Student: The target is a BFN domain-containing protein from Bacteroidota.

Target sequence: MYYVFRVLNPEDEHFVRDYCLTPCMSFLEFHHFLRRDLQLEGVGLASFFTTTEDYQPLMELTEMDMENDTDLPAIPMEQILVREVVNEVGQRLIYCFDILSERNLTLELTEKREAGSGTVSCIFAEGENPSASGDELATNRADIELLRMMIGAEDEDYEEDDELYDE

Starting minibinder: SKLSPEIKEFVEILIRALENGEMNPKQWEALRKIFSILAKYSGSPRYERTLERILRFFEERVDEDPEYKETFIELLRSLLR

The predicted pose of the binder on its target:
Amino acid sequence: MYYVFRVLNPEDEHFVRDYCLTPCMSFLEFHHFLRRDLQLEGVGLASFFTTTEDYQPLMELTEMDMENDTDLPAIPMEQILVREVVNEVGQRLIYCFDILSERNLTLELTEKREAGSGTVSCIFAEGENPSASGDELATNRADIELLRMMIGAEDEDYEEDDELYDE
Amino acid sequence: SKLSPEIKEFVEILIRALENGEMNPKQWEALRKIFSILAKYSGSPRYERTLERILRFFEERVDEDPEYKETFIELLRSLLR
């Protein structure tokens, strides 16, 4: 028994991936595969979310065992198998591959198959991998000056340095 | 990331502080401000709470556990990309 997930990118309508995987794999294993296949190395933390048909989050599957004080229940990715939360064609997930930038891919279980290869593989691909970065935010100059005062001026050891010099 | 070059320079300074020891309370406050700037882009209250929780989780742990410090440093480095 293998599951086929179709993966789309809300930021790029040309991006499509179909992944065929054993539902006995953990979400942590699936996360590691996605990070390698899409070349998302150096992206901080990721999460999966189980969702409604309208992609409204129901439960978070976290990369680390962090306490979650939001309204969503949370389970570490390593503790939960794909088959434990997905068992019907049409079920949807979100993969947030960069939590700090809130960049997401959508997933849908499109097919169950008898045959597959290994634990997980890409069986269809179009479009480029997600970009490494988004557009720059417009930053308030007052915010920059405040940050400079907090970090730069007060941490400058050289200004208060009474070094001994060798003439 | 979506941060301006000036703010990325501040993140680099904070990373070096973590690598060389501990961040002081003002440096943590500056990092909270940087995360607040990220949250304004989203406009999502849940996303803002998520960022605050991530920051609190690591602030409580990075001085006690080298693995959490390394993880947090890598997380901050992702903002430089």

Every verdict on binding here is computed from a predicted structure, so neither structures nor outcomes are measurements.

What happens in the first candidate, with binder changes F10A, I37Q and Y47V?

Tutor: Computed binding goes down sharply. Binder F10, in helix 1, originally lies against target I144, L147, R148 and I151, and I37, in helix 2, meets target D143. Y47, in helix 3, hydrogen-bonds to the backbone of target I99 and L100. The candidate cannot be placed reliably on the target. Losing two aromatic rings is a plausible cause, though no change is isolated. The starting design remains the current lead.

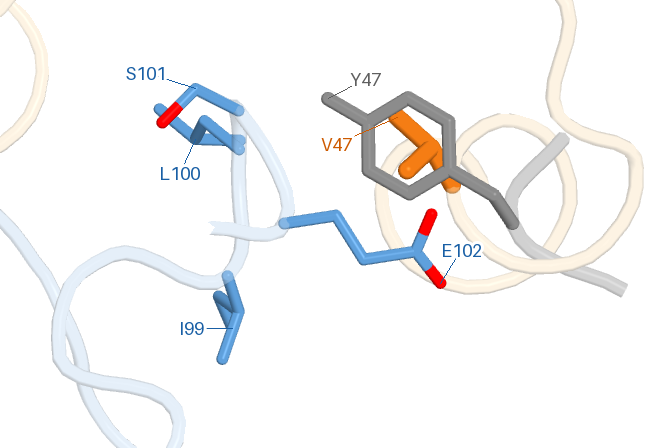
Y47V is shown near target I99, L100, S101 and E102, with the old side chain gray, the new one orange and target residues blue. Throughout, dashed lines are the polar contacts of just the one model drawn; the discussion ignores those that don't recur across predictions.

Student: What about K2H, in the binder's opening loop?

Tutor: Computed binding holds steady. Like lysine, histidine touches target G134, D135 and L137, and it adds contact with S101 and a hydrogen bond to the D135 backbone. The main-chain hydrogen bond to target L137 survives, which may matter more than the side chain. The change is not kept.

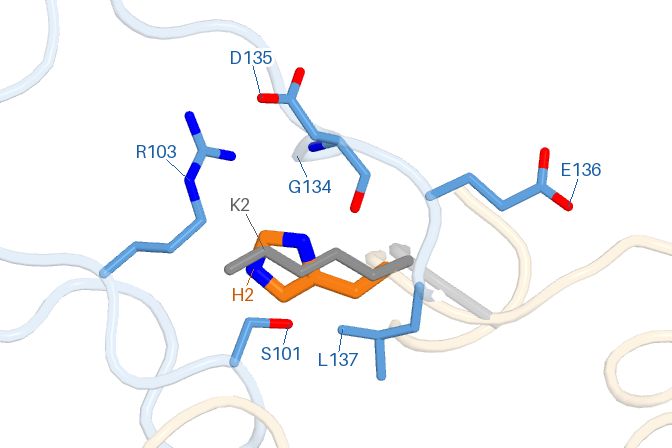
K2H is shown with target S101, G134, D135 and L137.

Student: And A30N with I37E, both in helix 2?

Tutor: Computed binding goes down, so both are dropped. Binder position 30 loses target M150 and I151, and position 37 loses target D143. The binder shifts, and its K2 lets go of target L137. Polar asparagine probably suits that greasy patch poorly, and glutamate may repel the aspartate, but their effects cannot be separated.

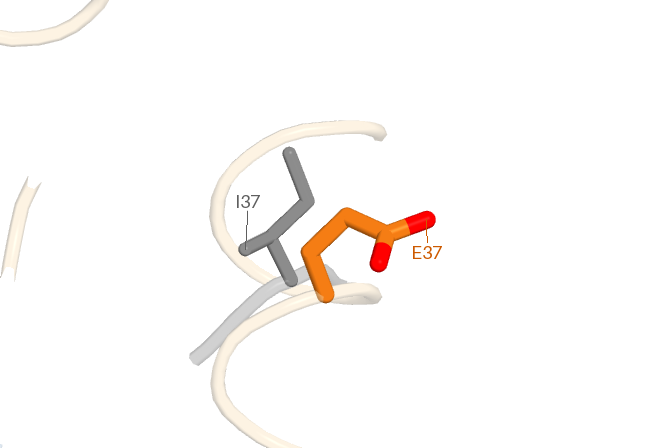
I37E is shown with the old binder laid onto the new pose and no target residue near enough to draw.

Student: How do E6I in helix 1 and F57I in helix 3 fare?

Tutor: They leave computed binding about level. Binder position 6 still touches target I144. Position 57 keeps target M66 but loses M64, which binder E67 now contacts, while binder F58 reaches target L45. These new contacts may compensate for the missing ring. The current lead stays.

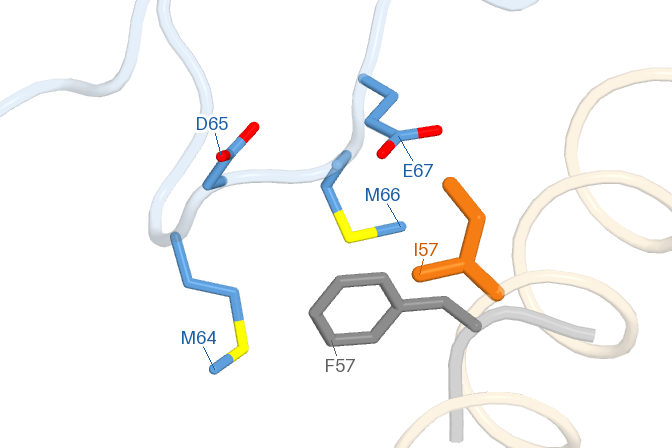
F57I is shown beside target M64, D65, M66 and E67.

Student: What does L75A do in helix 4?

Tutor: Computed binding goes up, and this becomes the current lead. Leucine touches target G44, L45 and L100, whereas alanine touches only L45. Elsewhere, however, binder I54 gains target L100, F58 gains target L45, and R46 forms a salt bridge with target D71. The smaller side chain may let helix 3 settle more snugly.

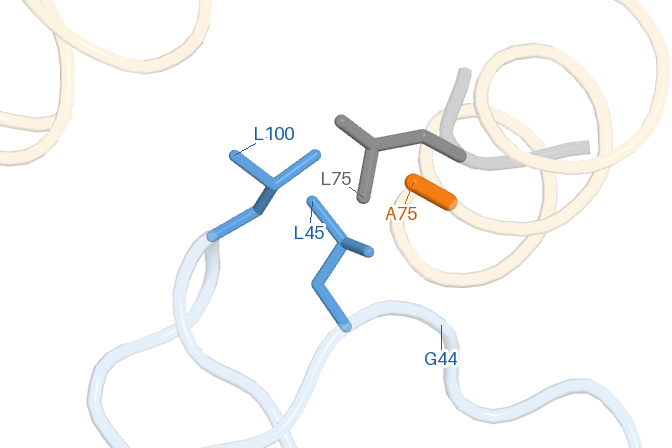
L75A is shown with target G44, L45 and L100.

Student: What follows from S4Q, in the opening loop?

Tutor: There is no real movement in computed binding. Serine only grazes target T139 and I144, while the longer glutamine rests on T139. Binder K40 gains a salt bridge to target D143 and binder S78 loses target V43, with no apparent net benefit. Serine stays.

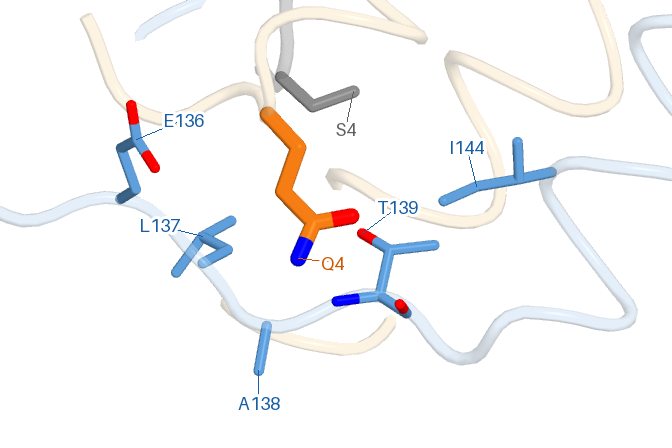
S4Q is shown near target E136, T139 and I144.

Student: How about K26S in helix 2, with Y47A and I54Q in helix 3?

Tutor: Computed binding falls a long way, and none is kept. Binder A47 still touches target L100 but loses tyrosine's hydrogen bond to its backbone. Q54 leaves target I99 and L100 for G44 and M66, hydrogen-bonding to the L45 backbone. The binder moves, and although its S26 bonds to the target M150 backbone, its F35 loses target L100. A loosened hold around L100 is a likely explanation.

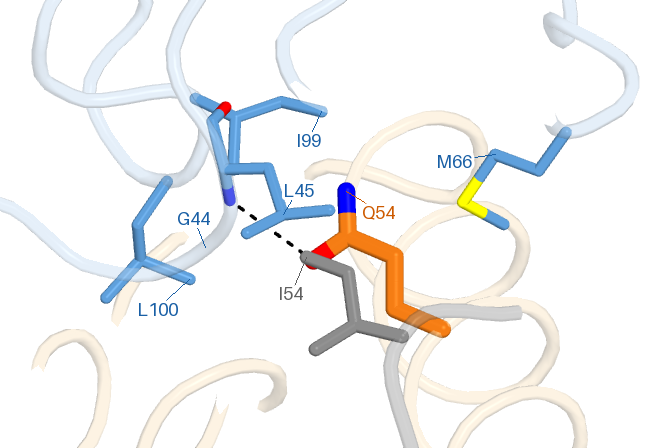
I54Q is shown among target G44, L45, M66, I99 and L100.

Student: And E6D alone?

Tutor: Computed binding is essentially unchanged, and so the current lead stays. The shorter acid still touches target I144. Since isoleucine does too, this helix 1 position seems undemanding.

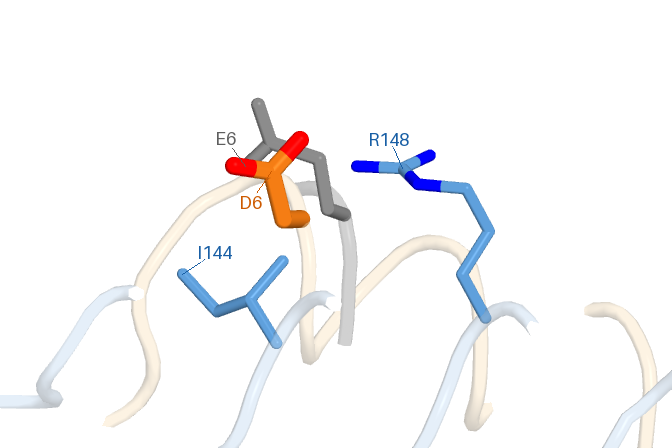
E6D is shown with target I144 and R148.

Student: What happens with S42P in helix 2?

Tutor: It sends computed binding far down and is discarded. Serine's hydrogen bond to target E102 disappears and the binder repositions. Its Y47 loses the bond to the target L100 backbone, and its R46 leaves target D71 for I99, L100 and E102. Proline has neither a hydroxyl nor a backbone NH, and may distort the end of the helix.

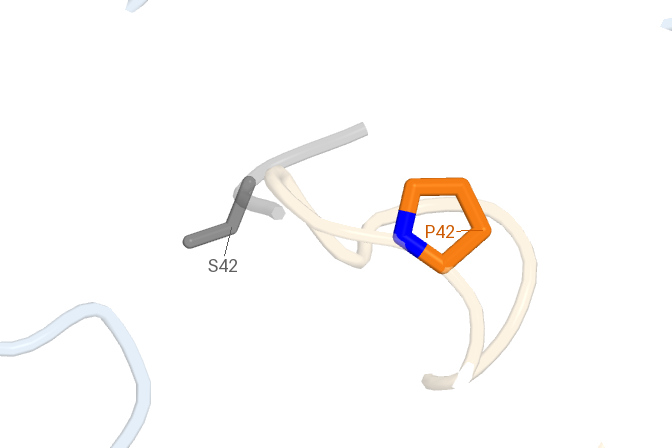
S42P is shown with the old binder overlaid on the new pose and no target residue within drawing range.

Student: What about K33R, R46A and R81K together?

Tutor: Down goes computed binding, so the current lead stands. In helix 2, binder R33 trades target L147 for M150. In helix 3, A46 loses arginine's salt bridge to target D71 and its contact with L72. At the tail, K81 swaps target A132 for a hydrogen bond to the G42 backbone. Either lost packing or lost charge pairing could be responsible.

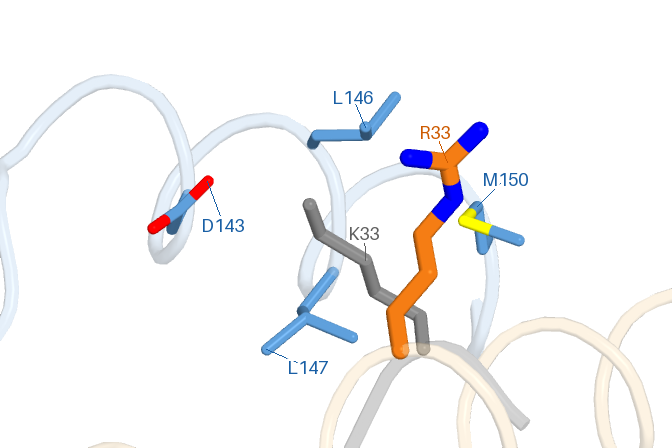
K33R is shown with target D143, L146, L147 and M150.

Student: How does S4P do alongside Y41H in helix 2?

Tutor: This pair takes computed binding up, and both join L75A in the current lead. Binder P4 rests on target E136 and T139, where serine made little contact. H41 keeps tyrosine's hydrogen bond to the target A138 backbone and adds packing against L137 and A138. Both may fit this target loop more closely, and proline may also stiffen the binder's own loop, but neither can be credited alone.

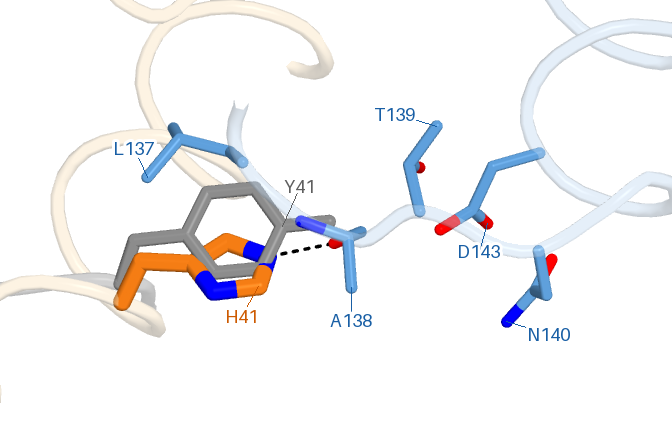
Y41H is shown near target L137, A138, T139 and D143.

Student: What comes of P5V and E6G in helix 1, plus Y47W?

Tutor: A large drop in computed binding, so none carries forward. Binder position 5 only brushes target E136 either way, and G6 nearly loses target I144. W47 contacts target C96, I99 and E102 but lacks the hydrogen bond to the L100 backbone. The bulkier ring may fit poorly, and glycine may also destabilize helix 1.

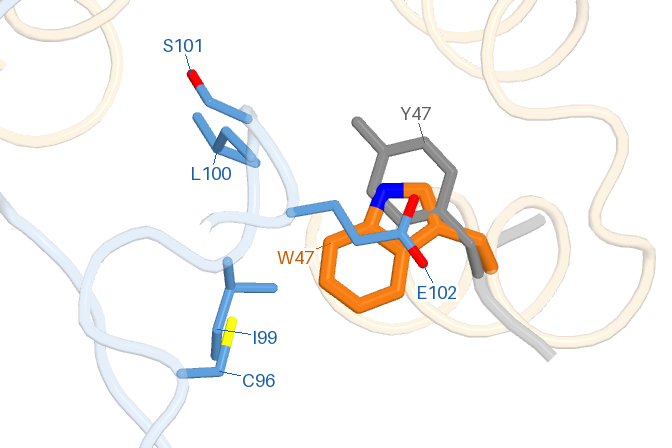
Y47W is shown with target C96, I99, L100 and E102.

Student: And N20R, in helix 1?

Tutor: Computed binding stays about where it is. Neither side chain makes lasting contact with the target, which probably explains the indifference to added charge. The change is not adopted.

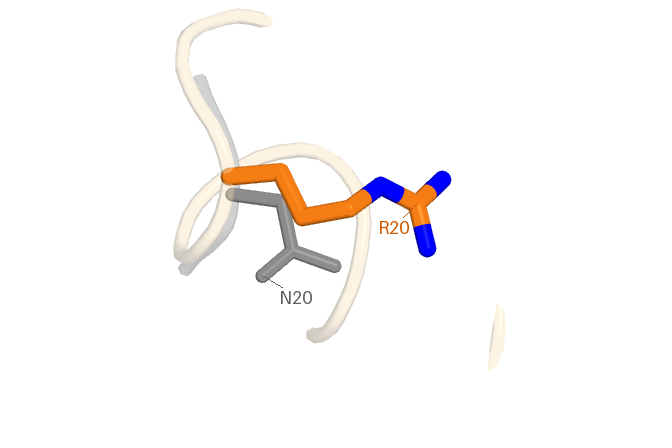
N20R is shown with no target residue close enough to draw.

Student: What about E29D in helix 2 with Y47H?

Tutor: The pair makes little difference to computed binding and is not kept. Binder D29 retains only a trace of the contact with target M150. H47 hydrogen-bonds to the backbone of target I99 and L100, although binder S42 loses its bond to target E102. This suggests that position 47 benefits from a ring able to donate a well-placed hydrogen bond, as tyrosine and histidine do here.

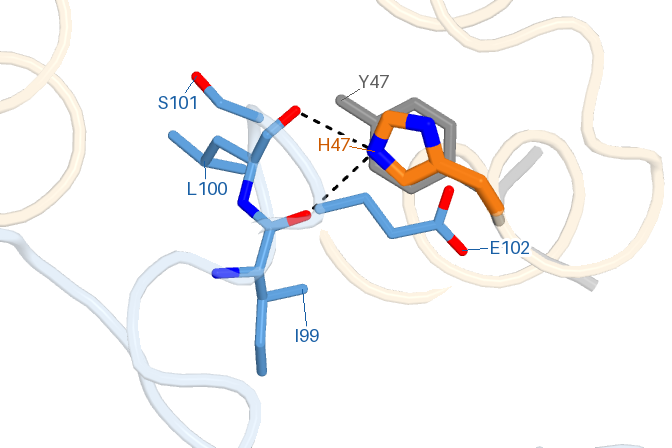
Y47H is shown beside target I99, L100, S101 and E102.

Student: What does S42T do?

Tutor: Computed binding goes down, and serine is retained. Threonine has a hydroxyl too, yet it hardly reaches target E102 and the hydrogen bond is gone. The previous candidate loses that bond without a net cost, so threonine's extra methyl group may also be awkward here.

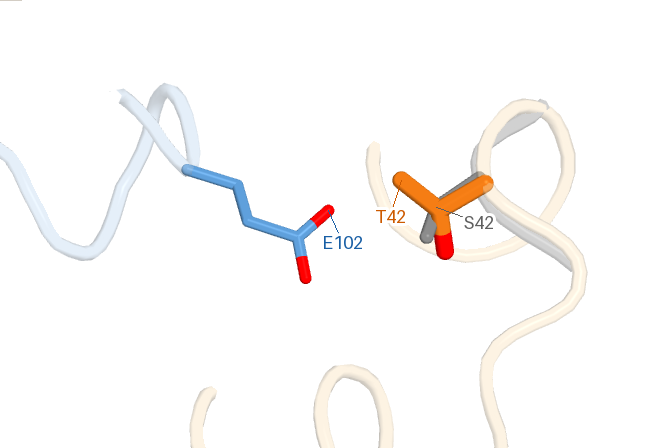
S42T is shown with target E102.

Student: How do E19R, L38M and I54T fare, in helices 1, 2 and 3 respectively?

Tutor: Computed binding rises, and all three enter the current lead. Binder position 19 stays away from the target, and position 38 only skims target L100 and L137 before and after. T54 exchanges target L45 and I99 for L100, while binder T50 picks up I99 and binder I7 gains target I144. Compact threonine may permit repacking that the longer glutamine does not, but the contacts do not settle which change helps.

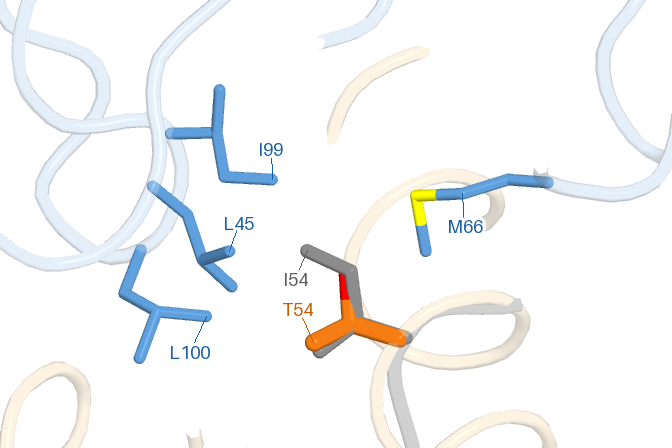
I54T is shown with target L45, M66, I99 and L100.

Student: What happens with K26F, R53E and L79P?

Tutor: Computed binding plunges, and the current lead is retained. There, binder K26 grazes target M150, R53 in helix 3 forms a salt bridge with target E60, and L79 in helix 4 sits against target L100. The candidate has no dependable placement. Glutamate may be repelled by target E60 and D69, and proline may disrupt helix 4.

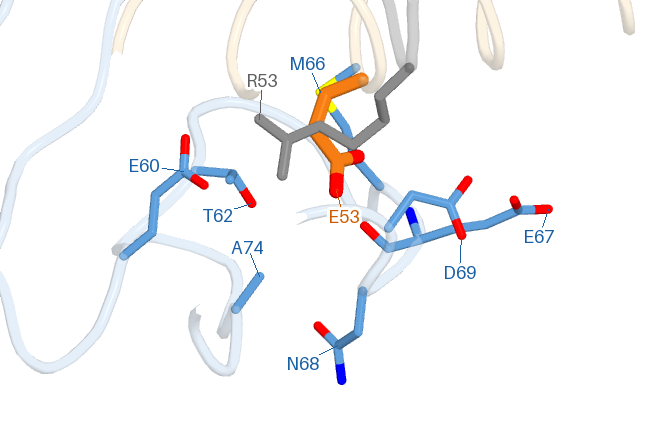
R53E is shown with the candidate laid onto the earlier design's pose, near target E60, M66, E67 and D69.

Student: And E74Y, in helix 4?

Tutor: Computed binding comes out much the same, so it is not kept. Glutamate scarcely meets target G42 and G44, whereas tyrosine hydrogen-bonds to their backbones and to target R35, and lies against L45. Meanwhile, binder R46 loses target D71 and L72, which may cancel the local gain.

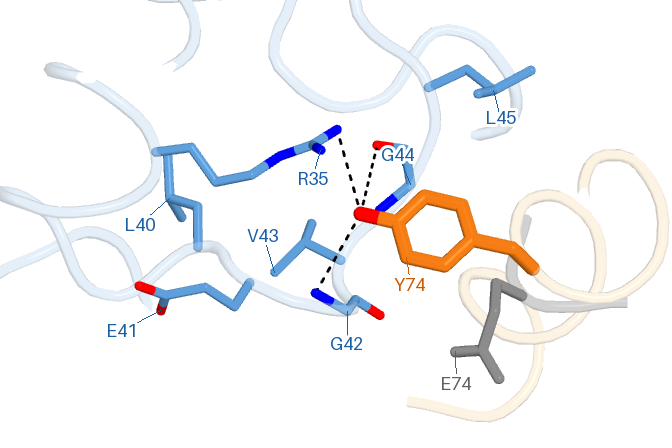
E74Y is shown with target R35, G42, G44 and L45.

Student: Which design is best overall?

Tutor: The one carrying S4P, E19R, L38M, Y41H, I54T and L75A. Its computed binding is far above that of the start, and its interface is predicted with confidence.

Final sequence: SKLPPEIKEFVEILIRALRNGEMNPKQWEALRKIFSIMAKHSGSPRYERTLERTLRFFEERVDEDPEYKETFIEALRSLLR

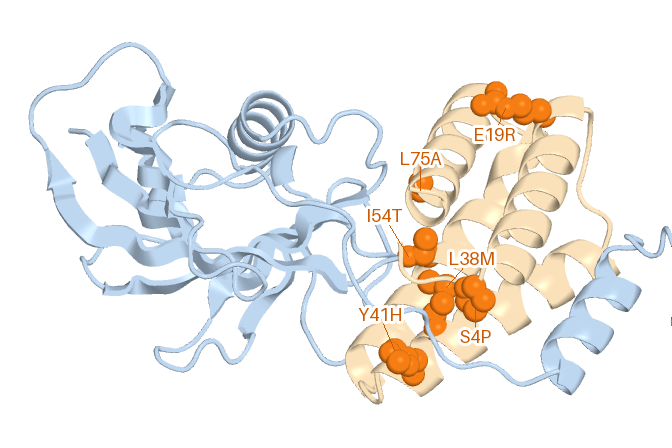
The whole final complex is shown with the target pale blue, the binder pale orange and the side chains that differ from the start as orange spheres.

Student: So what does this target want from a binder?

Tutor: The predictions favor hydrophobic cover for the target helix bearing I144, L147, M150 and I151, supplied by binder I7, F10, I13, L14, A30 and I34. Binder F35, L51 and L79 surround target L100, while F57, F58 and Y68 meet target M64. Most of these roles are inferred from contacts rather than from isolated changes.

Around target I99 to E102, they favor a hydrogen-bonding ring, tyrosine or histidine, at binder position 47, and serine at 42. Alanine is preferred to leucine at 75. Binder P4 and H41 together suit the target loop around L137, and T54 is favored as part of a combination. Binder K33, R46, R53 and R56 offer positive charge to target D143, D71, E60, E67 and D69.

The predictions argue against proline or threonine at binder position 42. They also disfavor combinations that strip the rings from 10 or 47, put tryptophan at 47, make 30 and 37 polar, or pair an acid at 53 with proline at 79. Extra contacts alone, as at 2 or 74, do not reliably raise computed binding.